A loop tyrosine was the most distinctive residue of this site on a bacterial DUF4258 domain-containing protein, being contacted by both chains of the starting antibody Fv. All structures and binding outcomes described here were predicted by computation rather than measured.

Target sequence: MQTDDIENCILNGEILEEYLDDYPYCSYLILGLTTKSEKLHVVCGIGDNKLWIITAYFPSLDKWDNNFKERKEQ

Starting Fv: VH: QVQLVQSGAEVKKPGSSVKVSCKASGYTNLVRYIHWVRQAPGQGLEWMGEILDDVDKTDYNQRFKGRVTITADESTSTAYMELSSLRSEDTAVYYCARGPNFPGRGFDIWGQGTLVTVSS VL: DIVMTQTPLSLSVTPGQPASISCRSSQSLLFYNGNSLLHWYLQKPGQSPQLLIYEASNRFSGVPDRFSGSGSGTDFTLKISRVEAEDVGVYYCMQSLQLPYTFGQGTKLEIK

Binder residues carry the prefix H: (heavy) or L: (light) and are numbered sequentially along each chain; target residues have no prefix. The tyrosine, Y23, followed the acidic pair D21 and D22 and faced CDR-H3. CDR-H1 met the strand bearing E17 and Y19, while CDR-H2 faced Y57, K63 and R71.

## Candidate 1

Scoring H:D56E suggested poorer binding than the starting design. The CDR-H2 aspartate had formed a salt bridge with K63. Glutamate retained the charge on a longer side chain, but the variant could not be placed reliably, leaving the cause unresolved. The starting design remained the incumbent.

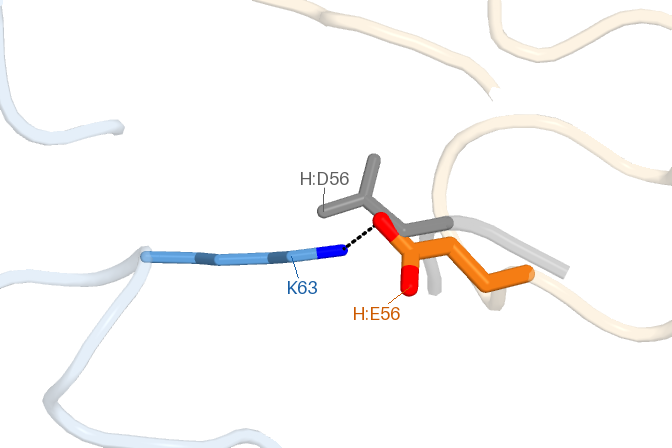
H:D56E beside K63, with the old side chain in gray, the new one in orange and the target in blue. The close-ups each come from a single predicted structure, whose polar contacts are dashed; a bond that most other predictions lack is treated as absent in the text.

## Candidate 2

H:D53S was judged a gain in predicted binding. The aspartate in CDR-H2 had only grazed K63, whereas serine made a backbone hydrogen bond to it, possibly through a small adjustment of the loop. This candidate became the incumbent.

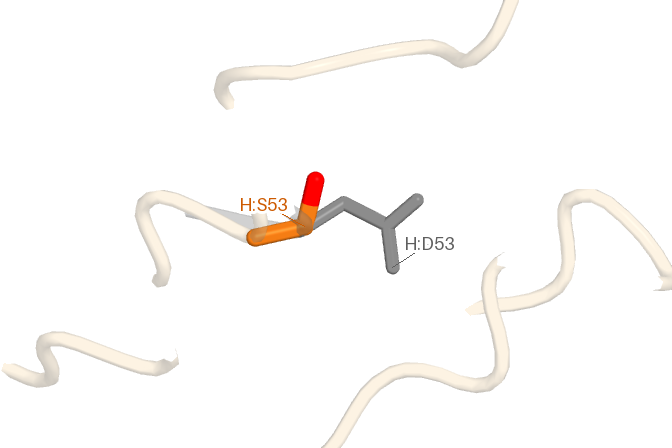
H:D53S, with no target residue near enough to be drawn.

## Candidate 3

H:D54P, within CDR-H2, had a neutral influence on modelled binding. Aspartate had rested against Y57; in a different pose, proline lay against Y19 and made a backbone hydrogen bond to R71. The new contacts may have offset the lost one. The mutation was not retained.

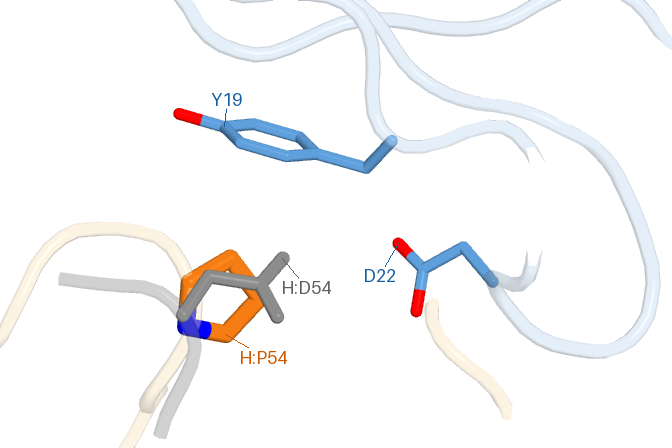
H:D54P near Y19 and D22, with the earlier binder superimposed on the new pose.

## Candidate 4

Relative to the incumbent, the combination of H:G106K, H:D108K and L:F60D was predicted to bind worse. All three original residues had engaged Y23: H:G106 in CDR-H3 by a backbone hydrogen bond, and nearby H:D108 and L:F60 in CDR-L2 by packing. No dependable pose emerged. The altered charges and shapes may have disrupted the tyrosine's enclosure, and the set was discarded.

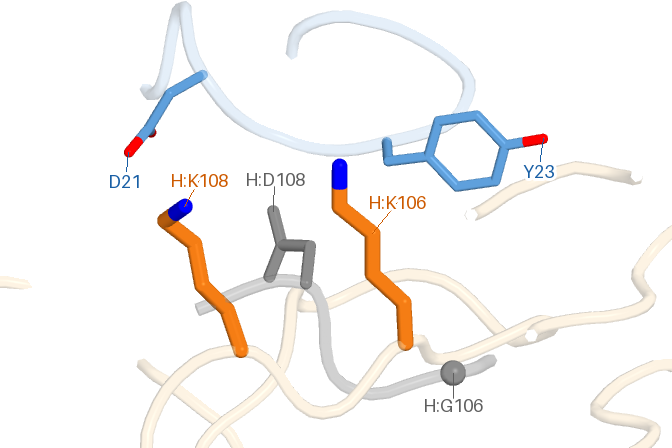
H:G106K and H:D108K with D21 and Y23.

## Candidate 5

Evaluated alone, H:G106V gave poorer predicted binding and was rejected. Glycine had brought the CDR-H3 backbone within hydrogen-bonding distance of Y23. A branched valine might crowd that approach or restrict the loop's conformation, although the variant's placement was too uncertain to show either.

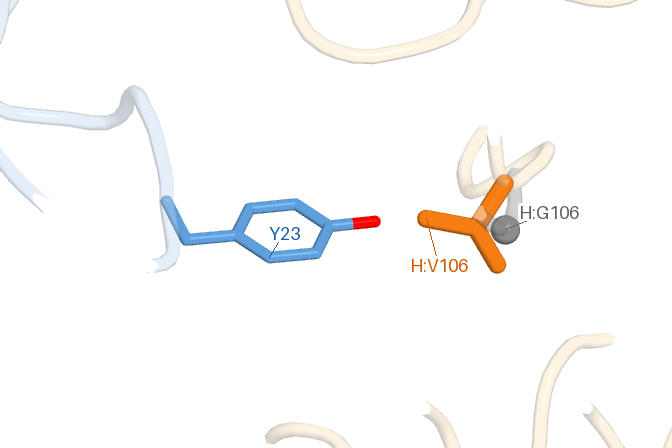
H:G106V beside Y23.

## Candidate 6

H:N29F was counted a loss for computed binding. The CDR-H1 asparagine had lain against Y19 in the incumbent, and the variant had no well-defined position on the target. The ring may have been too bulky beside this strand, and asparagine was retained.

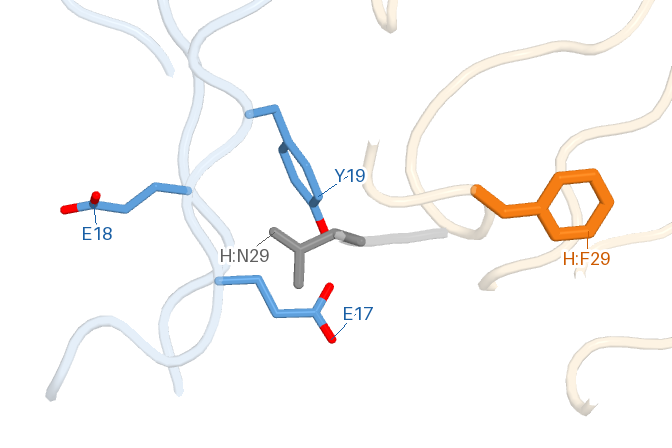
H:N29F near E17, E18 and Y19, with the variant superimposed on the earlier pose.

## Candidate 7

Together, H:D56E in CDR-H2 and H:R98Q and H:F107V in CDR-H3 left predicted binding about the same. The salt bridges from H:D56 to K63 and from H:R98 to D21 disappeared, while either residue at H:107 only brushed Y23. H:R32 gained a bridge to D21, and H:V31 settled against Y19 and V43, which may have compensated. The cost of H:D56E thus appeared to depend on context. The incumbent stood.

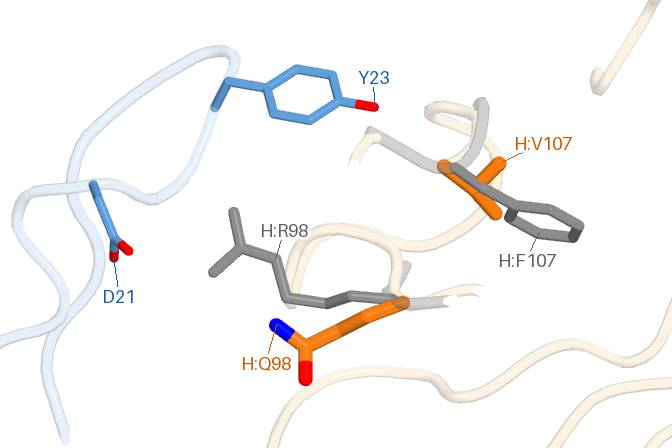
H:R98Q and H:F107V with D21 and Y23.

## Candidate 8

Compared with the incumbent, a variant carrying H:L52F, H:S53D and H:N101H was expected to bind far better. In CDR-H3, histidine preserved asparagine's hydrogen bonds to D22 and S27 and its contact with I54, while also reaching Y19 and V43. A polar aromatic ring plausibly suited this mixed surface. In CDR-H2, phenylalanine met T55 where leucine had made no consistent contact, and the restored aspartate kept the backbone hydrogen bond to K63, which therefore did not require serine. H:R32 also gained salt bridges to D21 and D22. All three mutations were carried forward, their separate contributions unknown.

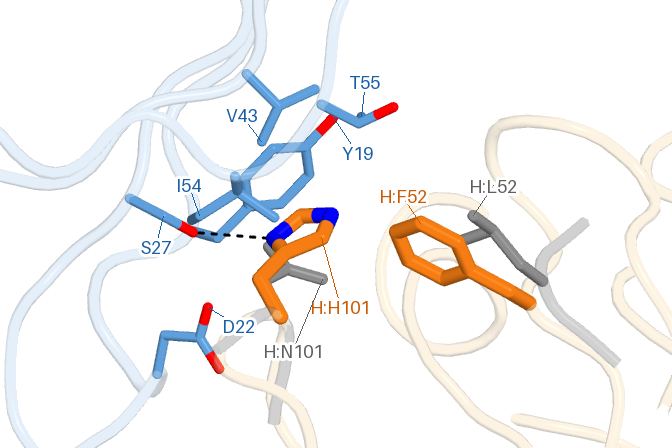
H:N101H and H:L52F among Y19, D22, S27, V43, I54 and T55.

## Candidate 9

Scoring H:L30G, H:V55N and L:S96G together pointed to far better predicted binding. Leucine in CDR-H1 had lacked a stable partner, whereas glycine made backbone hydrogen bonds to E17 and Y19. Neighbouring H:N29 gained contacts with both and a hydrogen bond to the E18 backbone, suggesting that removing the side chain let the loop approach the strand. In CDR-H2, H:N55 kept little of valine's contact with Y57, and L:96 in CDR-L3 had no persistent target contact before or after. No mutation was tested alone, and the whole set entered the incumbent.

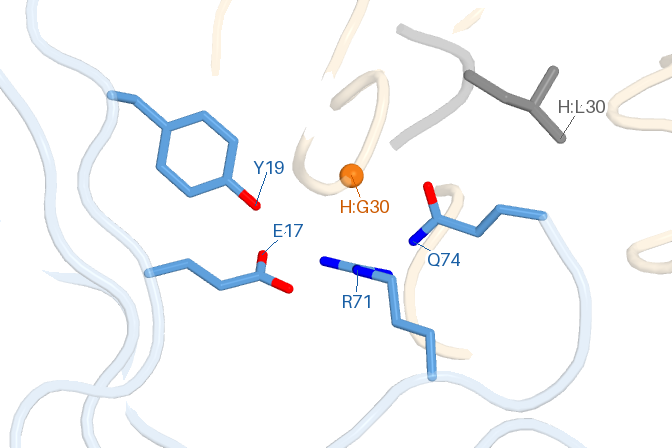
H:L30G near E17, Y19, R71 and Q74, with the earlier binder superimposed on the new pose.

## Candidate 10

The set H:N29F, H:D54G and H:F102M was judged a large loss in modelled binding. H:N29 had engaged the strand from E17 to Y19, H:D54 had hydrogen-bonded to Y57 and W64 and paired with R71, and H:F102 in CDR-H3 had nestled among Y23, P24, Y25 and I54. With every heavy-chain CDR altered and no trustworthy pose, the loss could not be apportioned. The set was dropped.

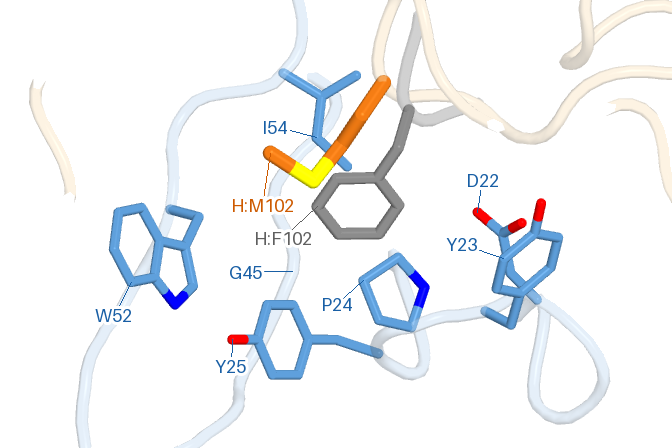
H:F102M with surrounding target residues, including Y23, P24, Y25 and I54.

## Candidate 11

H:R32Y in CDR-H1, with H:R98Y and H:H101F in CDR-H3, strongly disfavored predicted binding. Both arginines had formed salt bridges with D21, and H:R32 also with D22, while the histidine had hydrogen-bonded to D22 and S27. The complex could not be modelled with confidence, but the replacements lacked the positive charges and ring nitrogens that presumably complemented this acidic patch. None was kept.

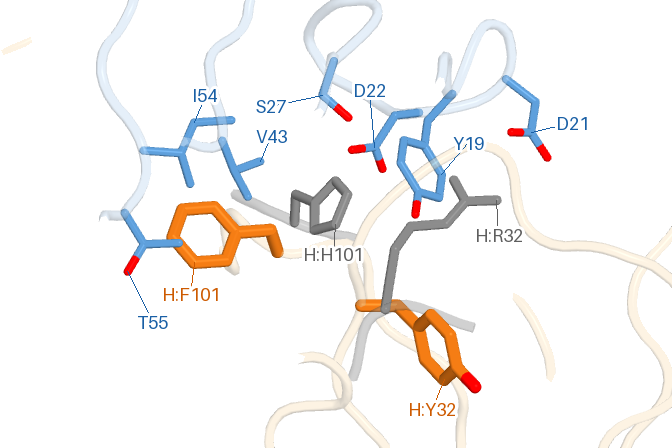
H:H101F and H:R32Y near Y19, D21, D22 and S27, with the variant superimposed on the earlier pose.

## Candidate 12

Against the incumbent, H:Y27T with H:G30A and H:D56K was predicted to bind worse. Alanine touched Y19 but lacked glycine's backbone hydrogen bonds, and lysine replaced a salt bridge to K63 with a nearby like charge. Position H:27 in CDR-H1 made no lasting target contact in either form. Lost hydrogen bonding, repulsion or both could have outweighed a new bridge from H:D53 to K63. The incumbent was unchanged.

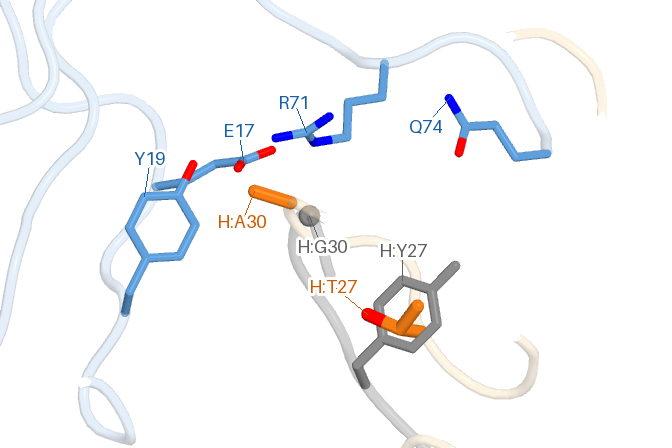
H:G30A and H:Y27T with E17, Y19, R71 and Q74.

## Candidate 13

Assessment of H:N29F, H:D54A and H:R105S indicated far poorer computed binding. Phenylalanine gave up asparagine's strand contacts and merely skimmed R71, and H:G30 lost its hydrogen bond to Y19. Alanine still met Y57 but lacked aspartate's hydrogen bonds and its bridge to R71. In CDR-H3, serine preserved little of arginine's packing against Y23 and P24. Any of these losses may have contributed, and the candidate was rejected.

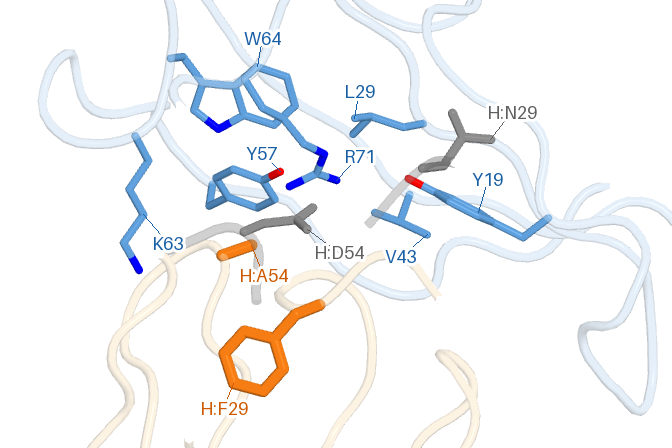
H:D54A and H:N29F with target residues including Y19, Y57, W64 and R71.

## Candidate 14

H:N29F, H:D54A and H:R105T together were rated a large loss for predicted binding. Unlike serine, threonine remained packed against Y23, although the P24 contact was still absent. The other two mutations shed the same contacts as in the preceding candidate, so retaining some packing at H:105 appeared insufficient to rescue the combination. It was not adopted.

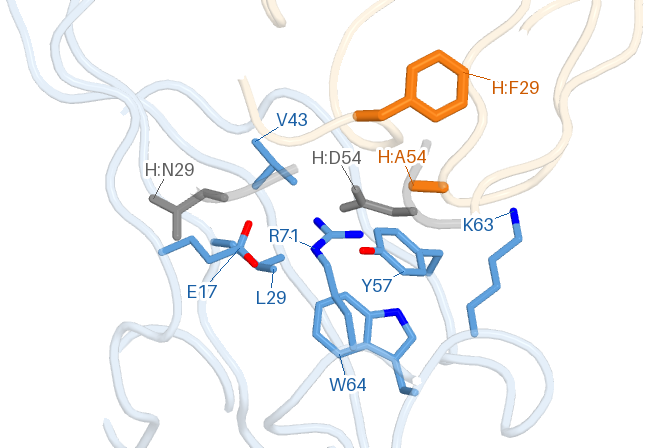
H:D54A and H:N29F with target residues including E17, Y57, W64 and R71.

## Candidate 15

H:R32H, alone within CDR-H1, strongly disfavored modelled binding. Arginine had lain along Y19 and bridged to D21 and D22, whereas histidine scarcely reached any of them. The hydrogen bond from H:G30 to Y19 was also lost. Shorter and mostly uncharged at neutral pH, histidine probably could not anchor the loop to the acidic pair. Arginine was retained.

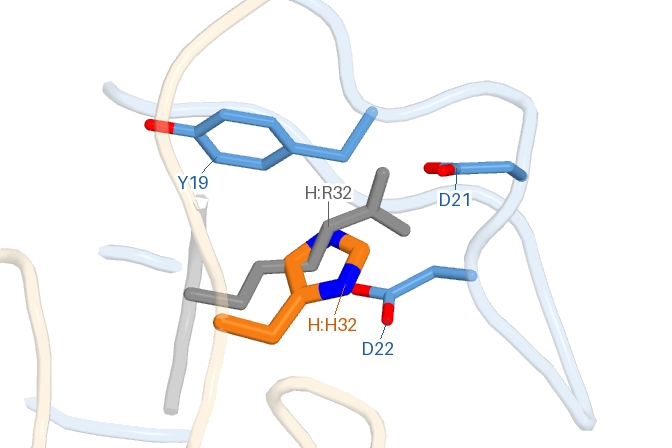
H:R32H beside Y19, D21 and D22.

## Final design and site preferences

Candidate 9 was the best design overall, with a confidently modelled interface and far better predicted binding than the start. It differed from the start by H:L30G, H:L52F, H:V55N, H:N101H and L:S96G.

Final Fv: VH: QVQLVQSGAEVKKPGSSVKVSCKASGYTNGVRYIHWVRQAPGQGLEWMGEIFDDNDKTDYNQRFKGRVTITADESTSTAYMELSSLRSEDTAVYYCARGPHFPGRGFDIWGQGTLVTVSS VL: DIVMTQTPLSLSVTPGQPASISCRSSQSLLFYNGNSLLHWYLQKPGQSPQLLIYEASNRFSGVPDRFSGSGSGTDFTLKISRVEAEDVGVYYCMQGLQLPYTFGQGTKLEIK

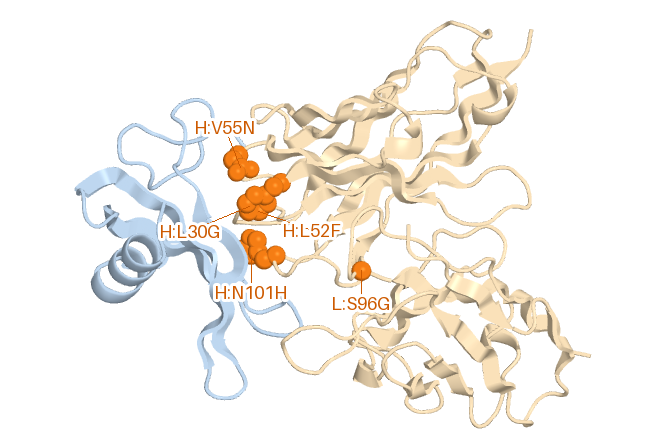
The final complex, with the target in pale blue, the binder in pale orange and side chains that differ from the start as orange spheres.

The predictions favored a binder that enclosed Y23 and matched the charges on either side of the site. Single mutations gave the clearest support for a long, positive arginine at H:32 facing D21 and D22, glycine at H:106 beside Y23, and asparagine over phenylalanine at H:29. Combined mutations suggested glycine at H:30 for backbone bonding to E17 and Y19, a hydrogen-bonding ring at H:101 near D22 and S27, and an aromatic at H:52 against T55 and Y57. In the preferred model, aspartates at H:54 and H:56 paired with R71 and K63, while H:F102, H:R105, H:D108, L:Y54 and L:F60 surrounded Y23. The predictions weighed against added bulk at H:29, H:30 or H:106, positive charge beside K63, removal of the carboxylate at H:54, and loss of the arginine that reached both D21 and D22.